Side-chain swaps in a nanobody designed against a UBN2 domain-containing protein

Target, a UBN2 domain-containing protein from fabids: MTIANNIKFTLLSTENQNAKDVLKLVEEKFHSANRALAGTLMAKLTTMKFDGSKSMQQYVLDMTNTTARLKSLGIIVDVSFLVQFIMNSLPTEYGAFHINYNVLKNKWNIDELSNKLIQEEEELKK

Starting nanobody, numbered sequentially like the target: DVQLVESGGGLVQPGGSLRLSCAASESISSSYAMAWYRQGPGEQRELVAVIYSGGRTNYADSVKGRFTISRDNAKNMVYLLMSNLRPEDTAVYYCNRNQFAPWGQGTQVTVSS

Folding the sequences together gives this model.
Amino acid sequence: MTIANNIKFTLLSTENQNAKDVLKLVEEKFHSANRALAGTLMAKLTTMKFDGSKSMQQYVLDMTNTTARLKSLGIIVDVSFLVQFIMNSLPTEYGAFHINYNVLKNKWNIDELSNKLIQEEEELKK
Amino acid sequence: DVQLVESGGGLVQPGGSLRLSCAASESISSSYAMAWYRQGPGEQRELVAVIYSGGRTNYADSVKGRFTISRDNAKNMVYLLMSNLRPEDTAVYYCNRNQFAPWGQGTQVTVSS
């Protein structure tokens, strides 16, 4: 059994403790570790900034890998929040891109946004 | 929605070569970047190579100089030529359009003596 080998069994055990009590303690420790990890991943997702040290393609992949980890912990990040996190993470040289996005009647979905960001990155490198 | 089918994987010895193919079910517009990704057991998917709409390419440091990405838009194909393969290149390889098209089944590459 591989129930979260990163969770320590720190039990002040007695010979009188029944199996249900032990399983409940294990579940509580596992849930606490998952809440801490989820908090760390959400903090990462909301504070990431694109600084050009990696390609836009890789940056977006790092964000979606983070959301995949959150999903495995039972936390679903809606795509509209992901679009918002990406837009908020862009440096000031993307100001015109921000303006173009904000004036759209029908906003890009994540696929269109990602493609437009990759195109903008190419234009800014000229 | 476009469907992507990867092929060309297999078992090779270290130092060997493979050419992966990605067939798209419909036109993979020349306005989109295309990329190869890979995922080892228990690992996250990682970007391997990108070919941009203008034809410029970019590679992960771990494969630079060994892998070559190319595309043939007329045939709706993307390729990855892998040379000087190493055991750490062992993974399932996937292609995608900006990672937001549905993922295919991938093609297994195993580098082992």

Nothing was tested at the bench, so all structures and effects on binding are a model's predictions.

Round 1 changed the binder's Tyr32 to Asn in CDR1 and Phe100 to Ile in CDR3. Tyr32 had rested against target Asn115, and Phe100 among target Val60, Thr64, Ile110, Asp111 and Ser114. By the model, the variant was much less likely to bind than the parent sequence, the best design so far. It had no reliable placement on the target. Isoleucine may have filled the ring's space poorly, though either swap could have been responsible.

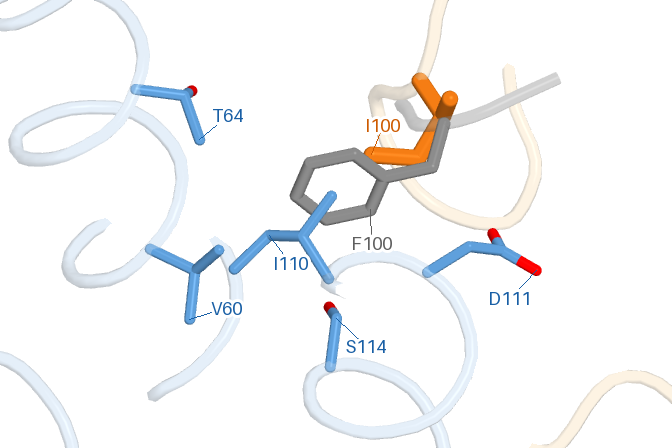
Phe100 to Ile near target Val60, Thr64 and Ile110, with the old side chain gray, the new one orange and target residues blue. Only one of the repeated predictions is pictured each time, with dashes for its possible hydrogen bonds; a bond that most other predictions lack is treated as absent in the text.

Round 2 made two CDR2 swaps, Thr57 to Pro and Asn58 to Asp. Thr57 had no lasting contact, and Asn58 only grazed target Ser55. The predicted chance of binding stayed about level, and the parent sequence was retained. Pro57 also stood clear of the target, while Asp58 brushed target Lys125, perhaps too lightly for the opposite charges to matter.

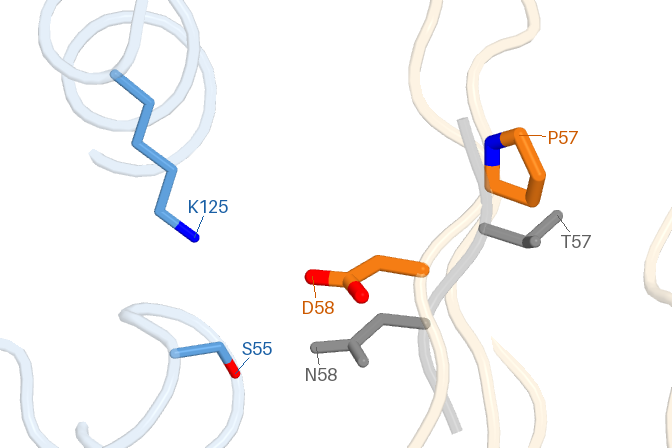
Thr57 to Pro and Asn58 to Asp, with target Ser55 and Lys125.

Round 3 took CDR2's Gly55 to Ser, at a position with no regular target contact. The swap was expected neither to help nor to hurt and was set aside. The serine made no steady contact either. Elsewhere, binder Gln44 and Tyr52 gained hydrogen bonds to the target while Asn98 and Gln99 lost some packing, changes that may have offset each other.

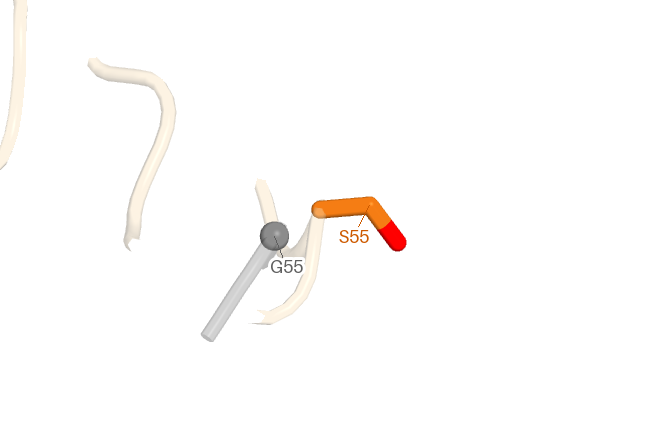
Gly55 to Ser, with no target residue near enough to draw.

Round 4 paired Tyr32 to Arg with Gln99 to Arg. Tyr32 had touched target Asn115, while Gln99, in CDR3, had lain against target Val60 and Leu61 and hydrogen-bonded to Thr64. The pair was expected to hurt badly and was dropped. No dependable complex emerged. A long, charged arginine may have been hard to fit against that partly hydrophobic patch, but the swaps were not tested separately.

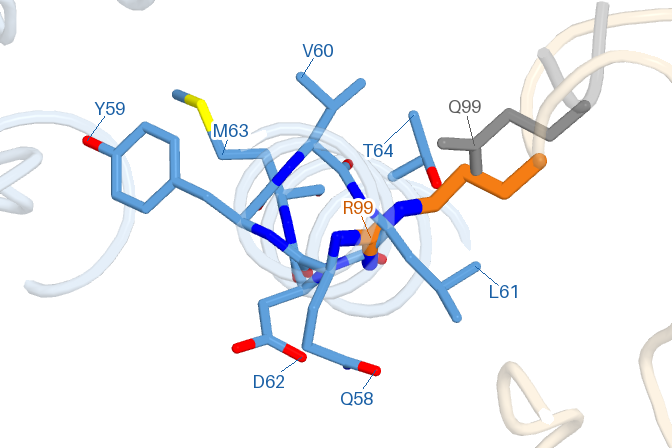
Gln99 to Arg, overlaid on the parent's pose, near target Val60, Leu61 and Thr64.

Round 5 changed only Tyr32 to Lys, replacing the ring that lay against target Asn115. This design was more likely to bind, by the model, and became the parent sequence. Lys32 leaned on target Gln119. Binder Asn98 traded its packing on Asn115 for contact with Ser114 and hydrogen bonding to Asp111. Framework Gln44 gained a bond to the backbone of target Asn65, while Ser31 lost its backbone bond to Gln119. A slimmer, flexible side chain may have let the neighbouring loop settle better against this polar helix face.

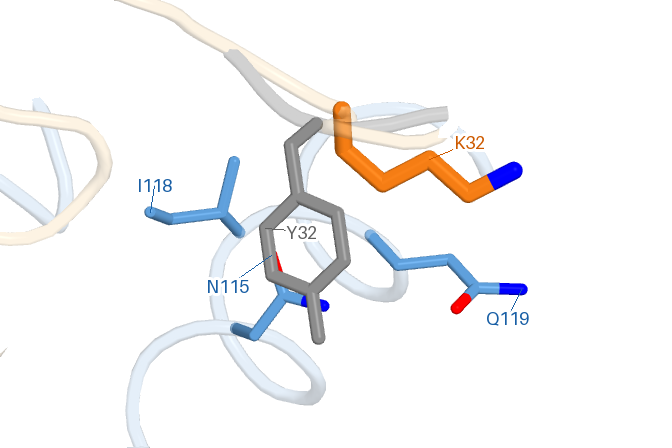
Tyr32 to Lys, with the old binder overlaid on the new pose, near target Asn115, Ile118 and Gln119.

Round 6 returned to Gly55 to Ser, now alongside Lys32. The glycine still had no regular contact with the target. The model made this variant far less likely to bind, so the parent sequence stood. Its position on the target was uncertain. The contacts did not explain why a previously neutral swap behaved so differently in this background.

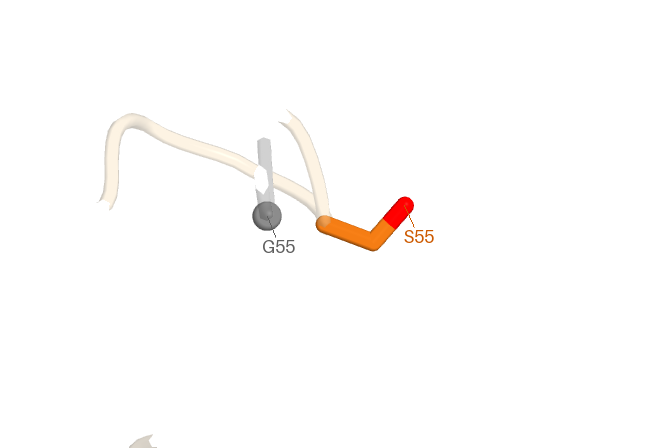
Gly55 to Ser in the Lys32 design, with no target residue within drawing range.

Round 7 changed Asn98 to Asp in CDR3. The asparagine had hydrogen-bonded to both the backbone and side chain of target Asp111 and sat against Ser114. The swap was expected to hurt severely and was rejected. The model could not settle on a bound arrangement. Aspartate has nearly the same shape, so the likely causes were the loss of the amide's hydrogen-bond donor and a new negative charge facing Asp111.

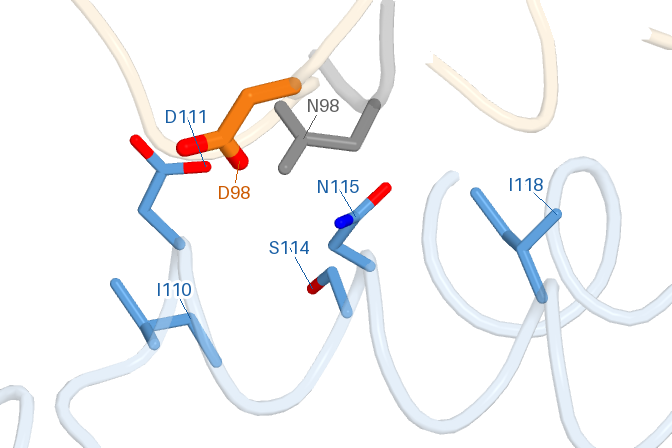
Asn98 to Asp, overlaid on the parent's pose, near target Asp111, Ser114 and Asn115.

Round 8 combined Arg56 to Phe in CDR2 with Phe100 to Leu. Arg56 had formed a salt bridge with target Glu122, though close to the like charge of Lys125, and Phe100 had occupied its site by target Val60 and Ile110. Binding became much less likely in the model, and neither swap was kept. No trustworthy pose was found. Losing the charge pair, the flat ring or both could have accounted for this.

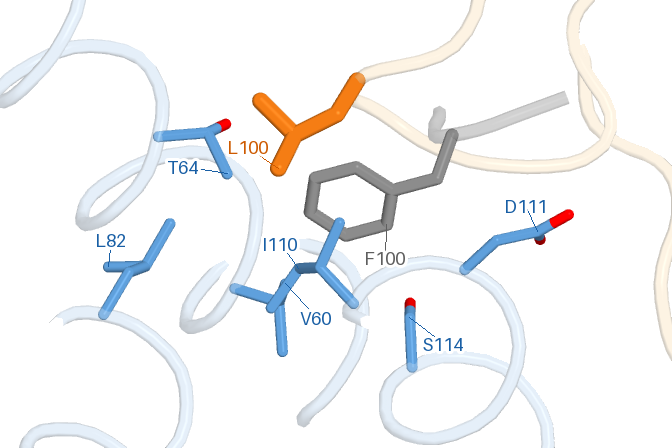
Phe100 to Leu near target Val60, Thr64, Leu82 and Ile110.

Round 9 tried Lys32 to Asn with Gln99 to Arg. Lys32 had touched target Gln119, and Gln99 had nestled against target Val60, Leu61 and Thr64, hydrogen-bonding to the last. The variant was far less likely to bind, by the model, and was discarded. It could not be placed with any certainty. Arg99 was shared with round 4, which cast suspicion on its bulk and charge without proving the case.

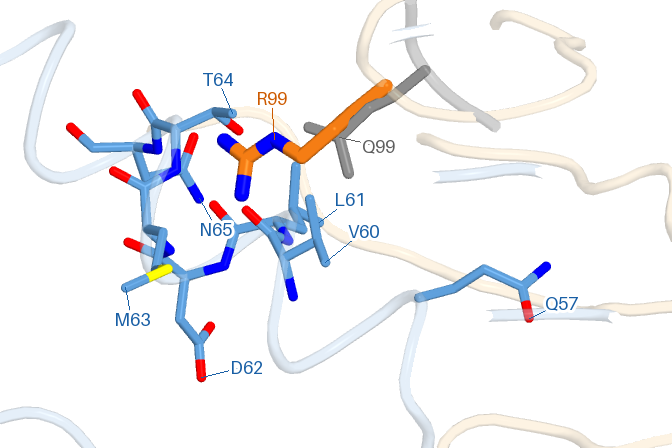
Gln99 to Arg, overlaid on the Lys32 parent's pose, near target Val60, Leu61 and Thr64.

Round 10 changed Ala33 to Asn in CDR1 and Phe100 to Val. Ala33 had just skimmed target Gln57 and Ile118, while Phe100 reached target Val60, Thr64 and Ile110. Together the swaps were expected to hurt greatly, leaving the parent sequence in place. The modelled complex was unreliable. Valine may have left a cavity, and asparagine may have crowded a space that suited alanine.

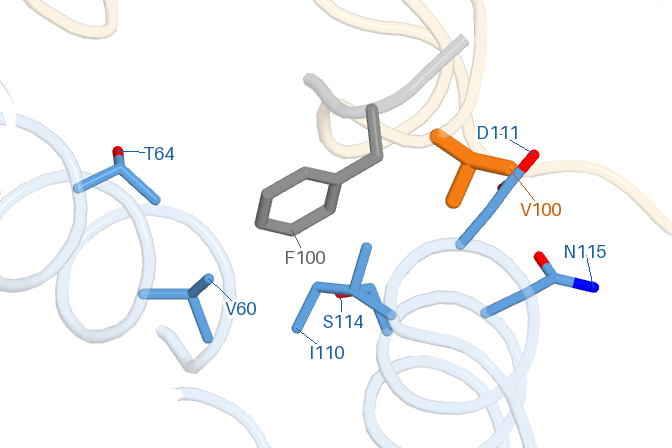
Phe100 to Val, overlaid on the parent's pose, near target Val60, Thr64 and Ile110.

Round 11 swapped CDR3 neighbours, Phe100 to Trp and Ala101 to Ile. Phe100 had sat between target Val60 and Ile110, and Ala101 made glancing contact with target Asp111. The predicted likelihood of binding fell steeply, and both were dropped. No convincing pose remained. Both side chains had grown, so crowding was plausible, though it could not be assigned to either.

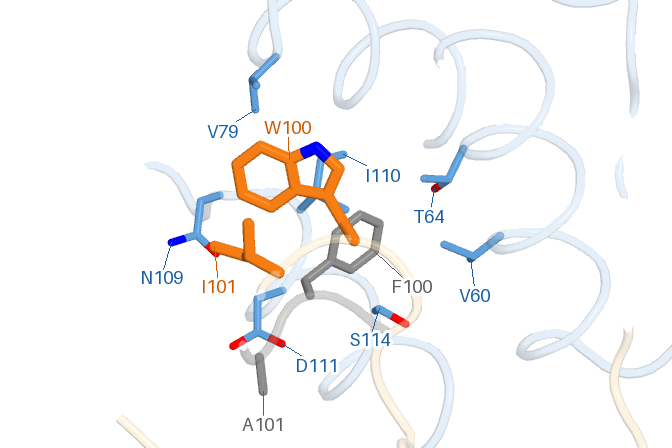
Phe100 to Trp and Ala101 to Ile near target Val60, Thr64, Ile110 and Asp111.

Round 12 introduced Tyr52 to Trp in CDR2 and Phe100 to Tyr. Tyr52 had hydrogen-bonded to target Gln57 and lain along Ile118 and Glu122, and Phe100 was in its usual site. The model judged this variant much less likely to bind, and the parent sequence stayed. Its docking was unresolved. Tryptophan removed a bonding hydroxyl at one position while tyrosine added one to a partly nonpolar site, and either might have been costly.

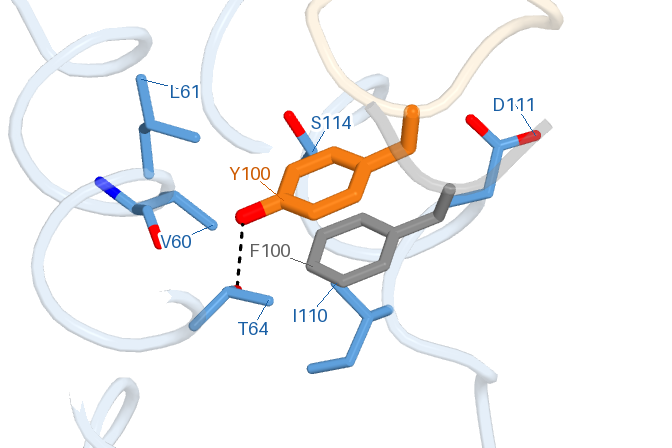
Phe100 to Tyr near target Val60, Thr64, Ile110 and Asp111.

Round 13 changed Phe100 to Asn alone, replacing the ring that contacted target Val60, Thr64, Ile110, Asp111 and Ser114. This swap was expected to hurt heavily and was not kept. Again there was no credible bound structure. Here the loss belonged to position 100 itself, probably because a small polar amide could not replace the ring's hydrophobic packing.

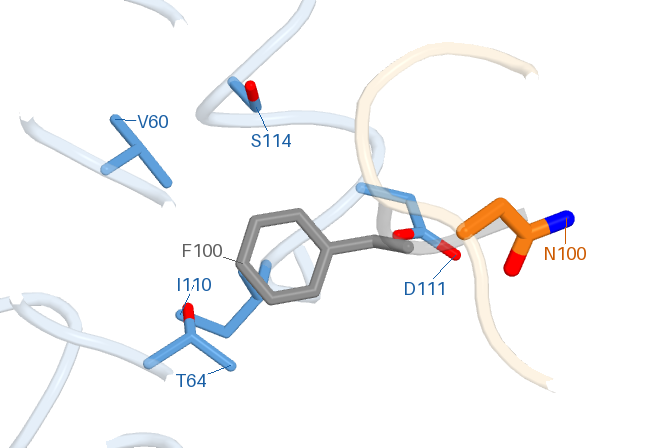
Phe100 to Asn near target Val60, Thr64, Ile110 and Ser114.

Round 14 combined Ser31 to Asn in CDR1 with Asn58 to Asp in CDR2. Neither old residue had a persistent target contact in the parent sequence. The pair was expected to help, and both swaps were carried forward. Asn31 still made no steady contact, and Asp58 merely brushed target Ser55. Framework Tyr37 gained a hydrogen bond to target Gln57, and Tyr52 gained bonding and packing with target Glu121. Binder Val50 lost contact with Gln57, and Arg56 lost its salt bridge to Glu122. The benefit seemed indirect and could not be credited to either swap.

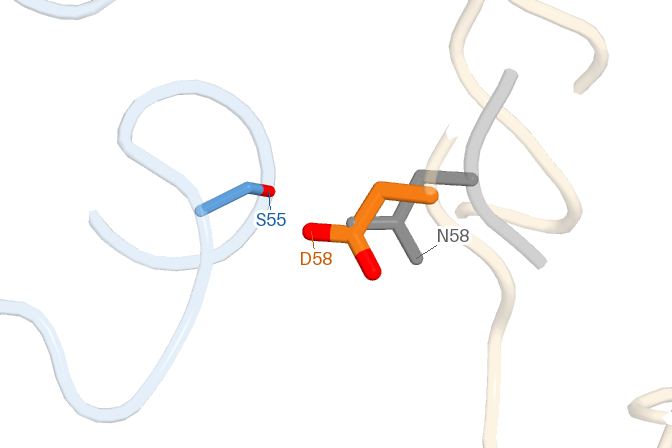
Asn58 to Asp, with target Ser55.

Round 15 paired Lys32 to Asn with Gln99 to Ser. Lys32 now rested on target Asn115, while Gln99 touched target Val60, Leu61 and Thr64, hydrogen-bonding to Thr64 and the Val60 backbone. By the model, the variant was more likely to bind, and it became the parent sequence. Asn32 hydrogen-bonded to target Asn115 and Gln119, and Ser99 kept the glutamine's bonds with less bulk. The backbone of binder Asn31 bonded to Gln119, Val50 regained target Gln57 and Phe100 reached target Met63, although Tyr52 let go of Glu121. Short polar side chains may have allowed a closer fit. Round 9 had also carried Asn32, so the contrast pointed further toward Arg99 as the problem there.

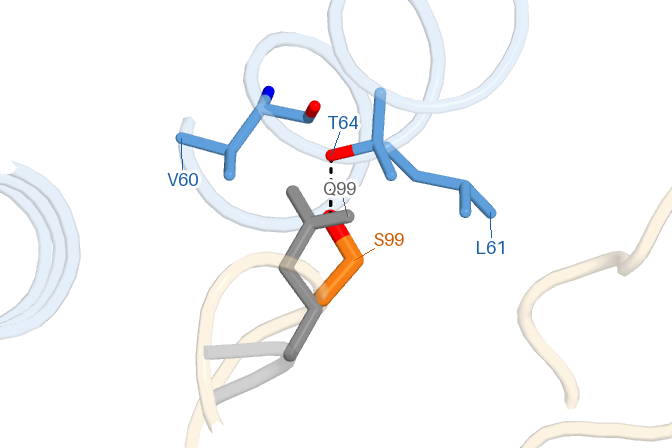
Gln99 to Ser near target Val60, Leu61 and Thr64.

Round 16 changed Phe100 to Asp and Pro102 to Leu in CDR3. Phe100 had been surrounded by target Val60, Met63, Thr64, Leu82 and Ile110, and Pro102 lightly touched target Asp111. The variant was much less likely to bind in the model and was discarded. It lacked a well-defined pose. Burying a carboxylate in that hydrophobic pocket was probably unfavorable, and losing the proline may also have loosened the loop.

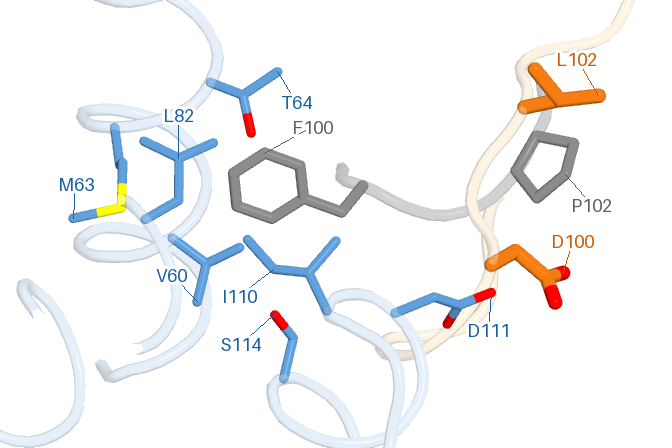
Phe100 to Asp and Pro102 to Leu, overlaid on the parent's pose, near target Met63, Leu82, Ile110 and Asp111.

Round 17 took Ser53 to Arg, at a CDR2 position without a consistent target contact. The swap was expected to hurt, and the parent sequence was retained. Arg53 found no stable partner. Binder Ser30 and Asn32 gained backbone-mediated bonds with target Asn115, but binder Asn31, Arg97 and Asn98 lost such bonds with target Gln119, Gln57 and Asp111, respectively. The larger side chain may have shifted the loops without contributing a contact of its own.

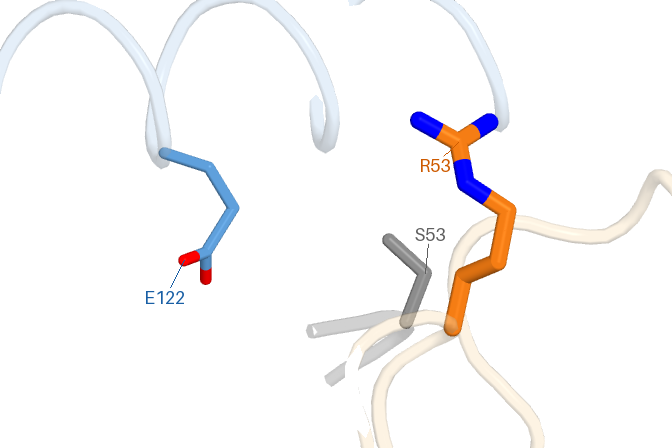
Ser53 to Arg, with target Glu122.

The best design overall came from round 15 and differed from the start by Ser31 to Asn, Tyr32 to Asn, Asn58 to Asp and Gln99 to Ser. By the model, it was far more likely to bind than the starting nanobody, and its interface was predicted with confidence.

Final sequence: DVQLVESGGGLVQPGGSLRLSCAASESISSNNAMAWYRQGPGEQRELVAVIYSGGRTDYADSVKGRFTISRDNAKNMVYLLMSNLRPEDTAVYYCNRNSFAPWGQGTQVTVSS

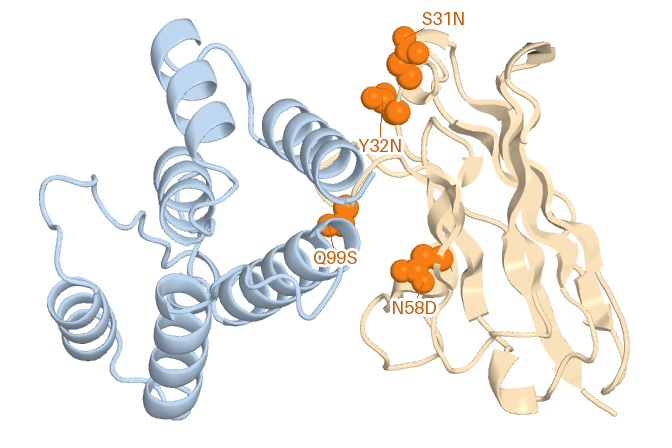
The final complex, with the target pale blue, the binder pale orange and side chains that differ from the start as orange spheres.

For this target, the predictions favor a binder whose CDR3 carries the interface. Position 100 suits phenylalanine, set among target Val60, Met63, Thr64, Leu82 and Ile110. Every variant replacing it fared far worse, although only asparagine was tested alone. Position 98 suits a neutral amide that can donate hydrogen bonds to target Asp111, which also forms a salt bridge with binder Arg97. Position 99 suits an uncharged polar residue that bonds to target Thr64 and the Val60 backbone. At position 32, lysine was favored over tyrosine, and asparagine, together with Ser99, did better still, bonding to target Asn115 and Gln119.

Supporting contacts come from binder Tyr37, Leu47 and Val50 around target Gln57, Gln44 and Arg45 at target Asn65, and Tyr52 against target Ile118 and Glu122. The predictions argue against replacing Phe100, a negative charge at 98, and arginine at 53 and probably 99. They also favor keeping Gly55, where serine was tolerated in one background but not in another.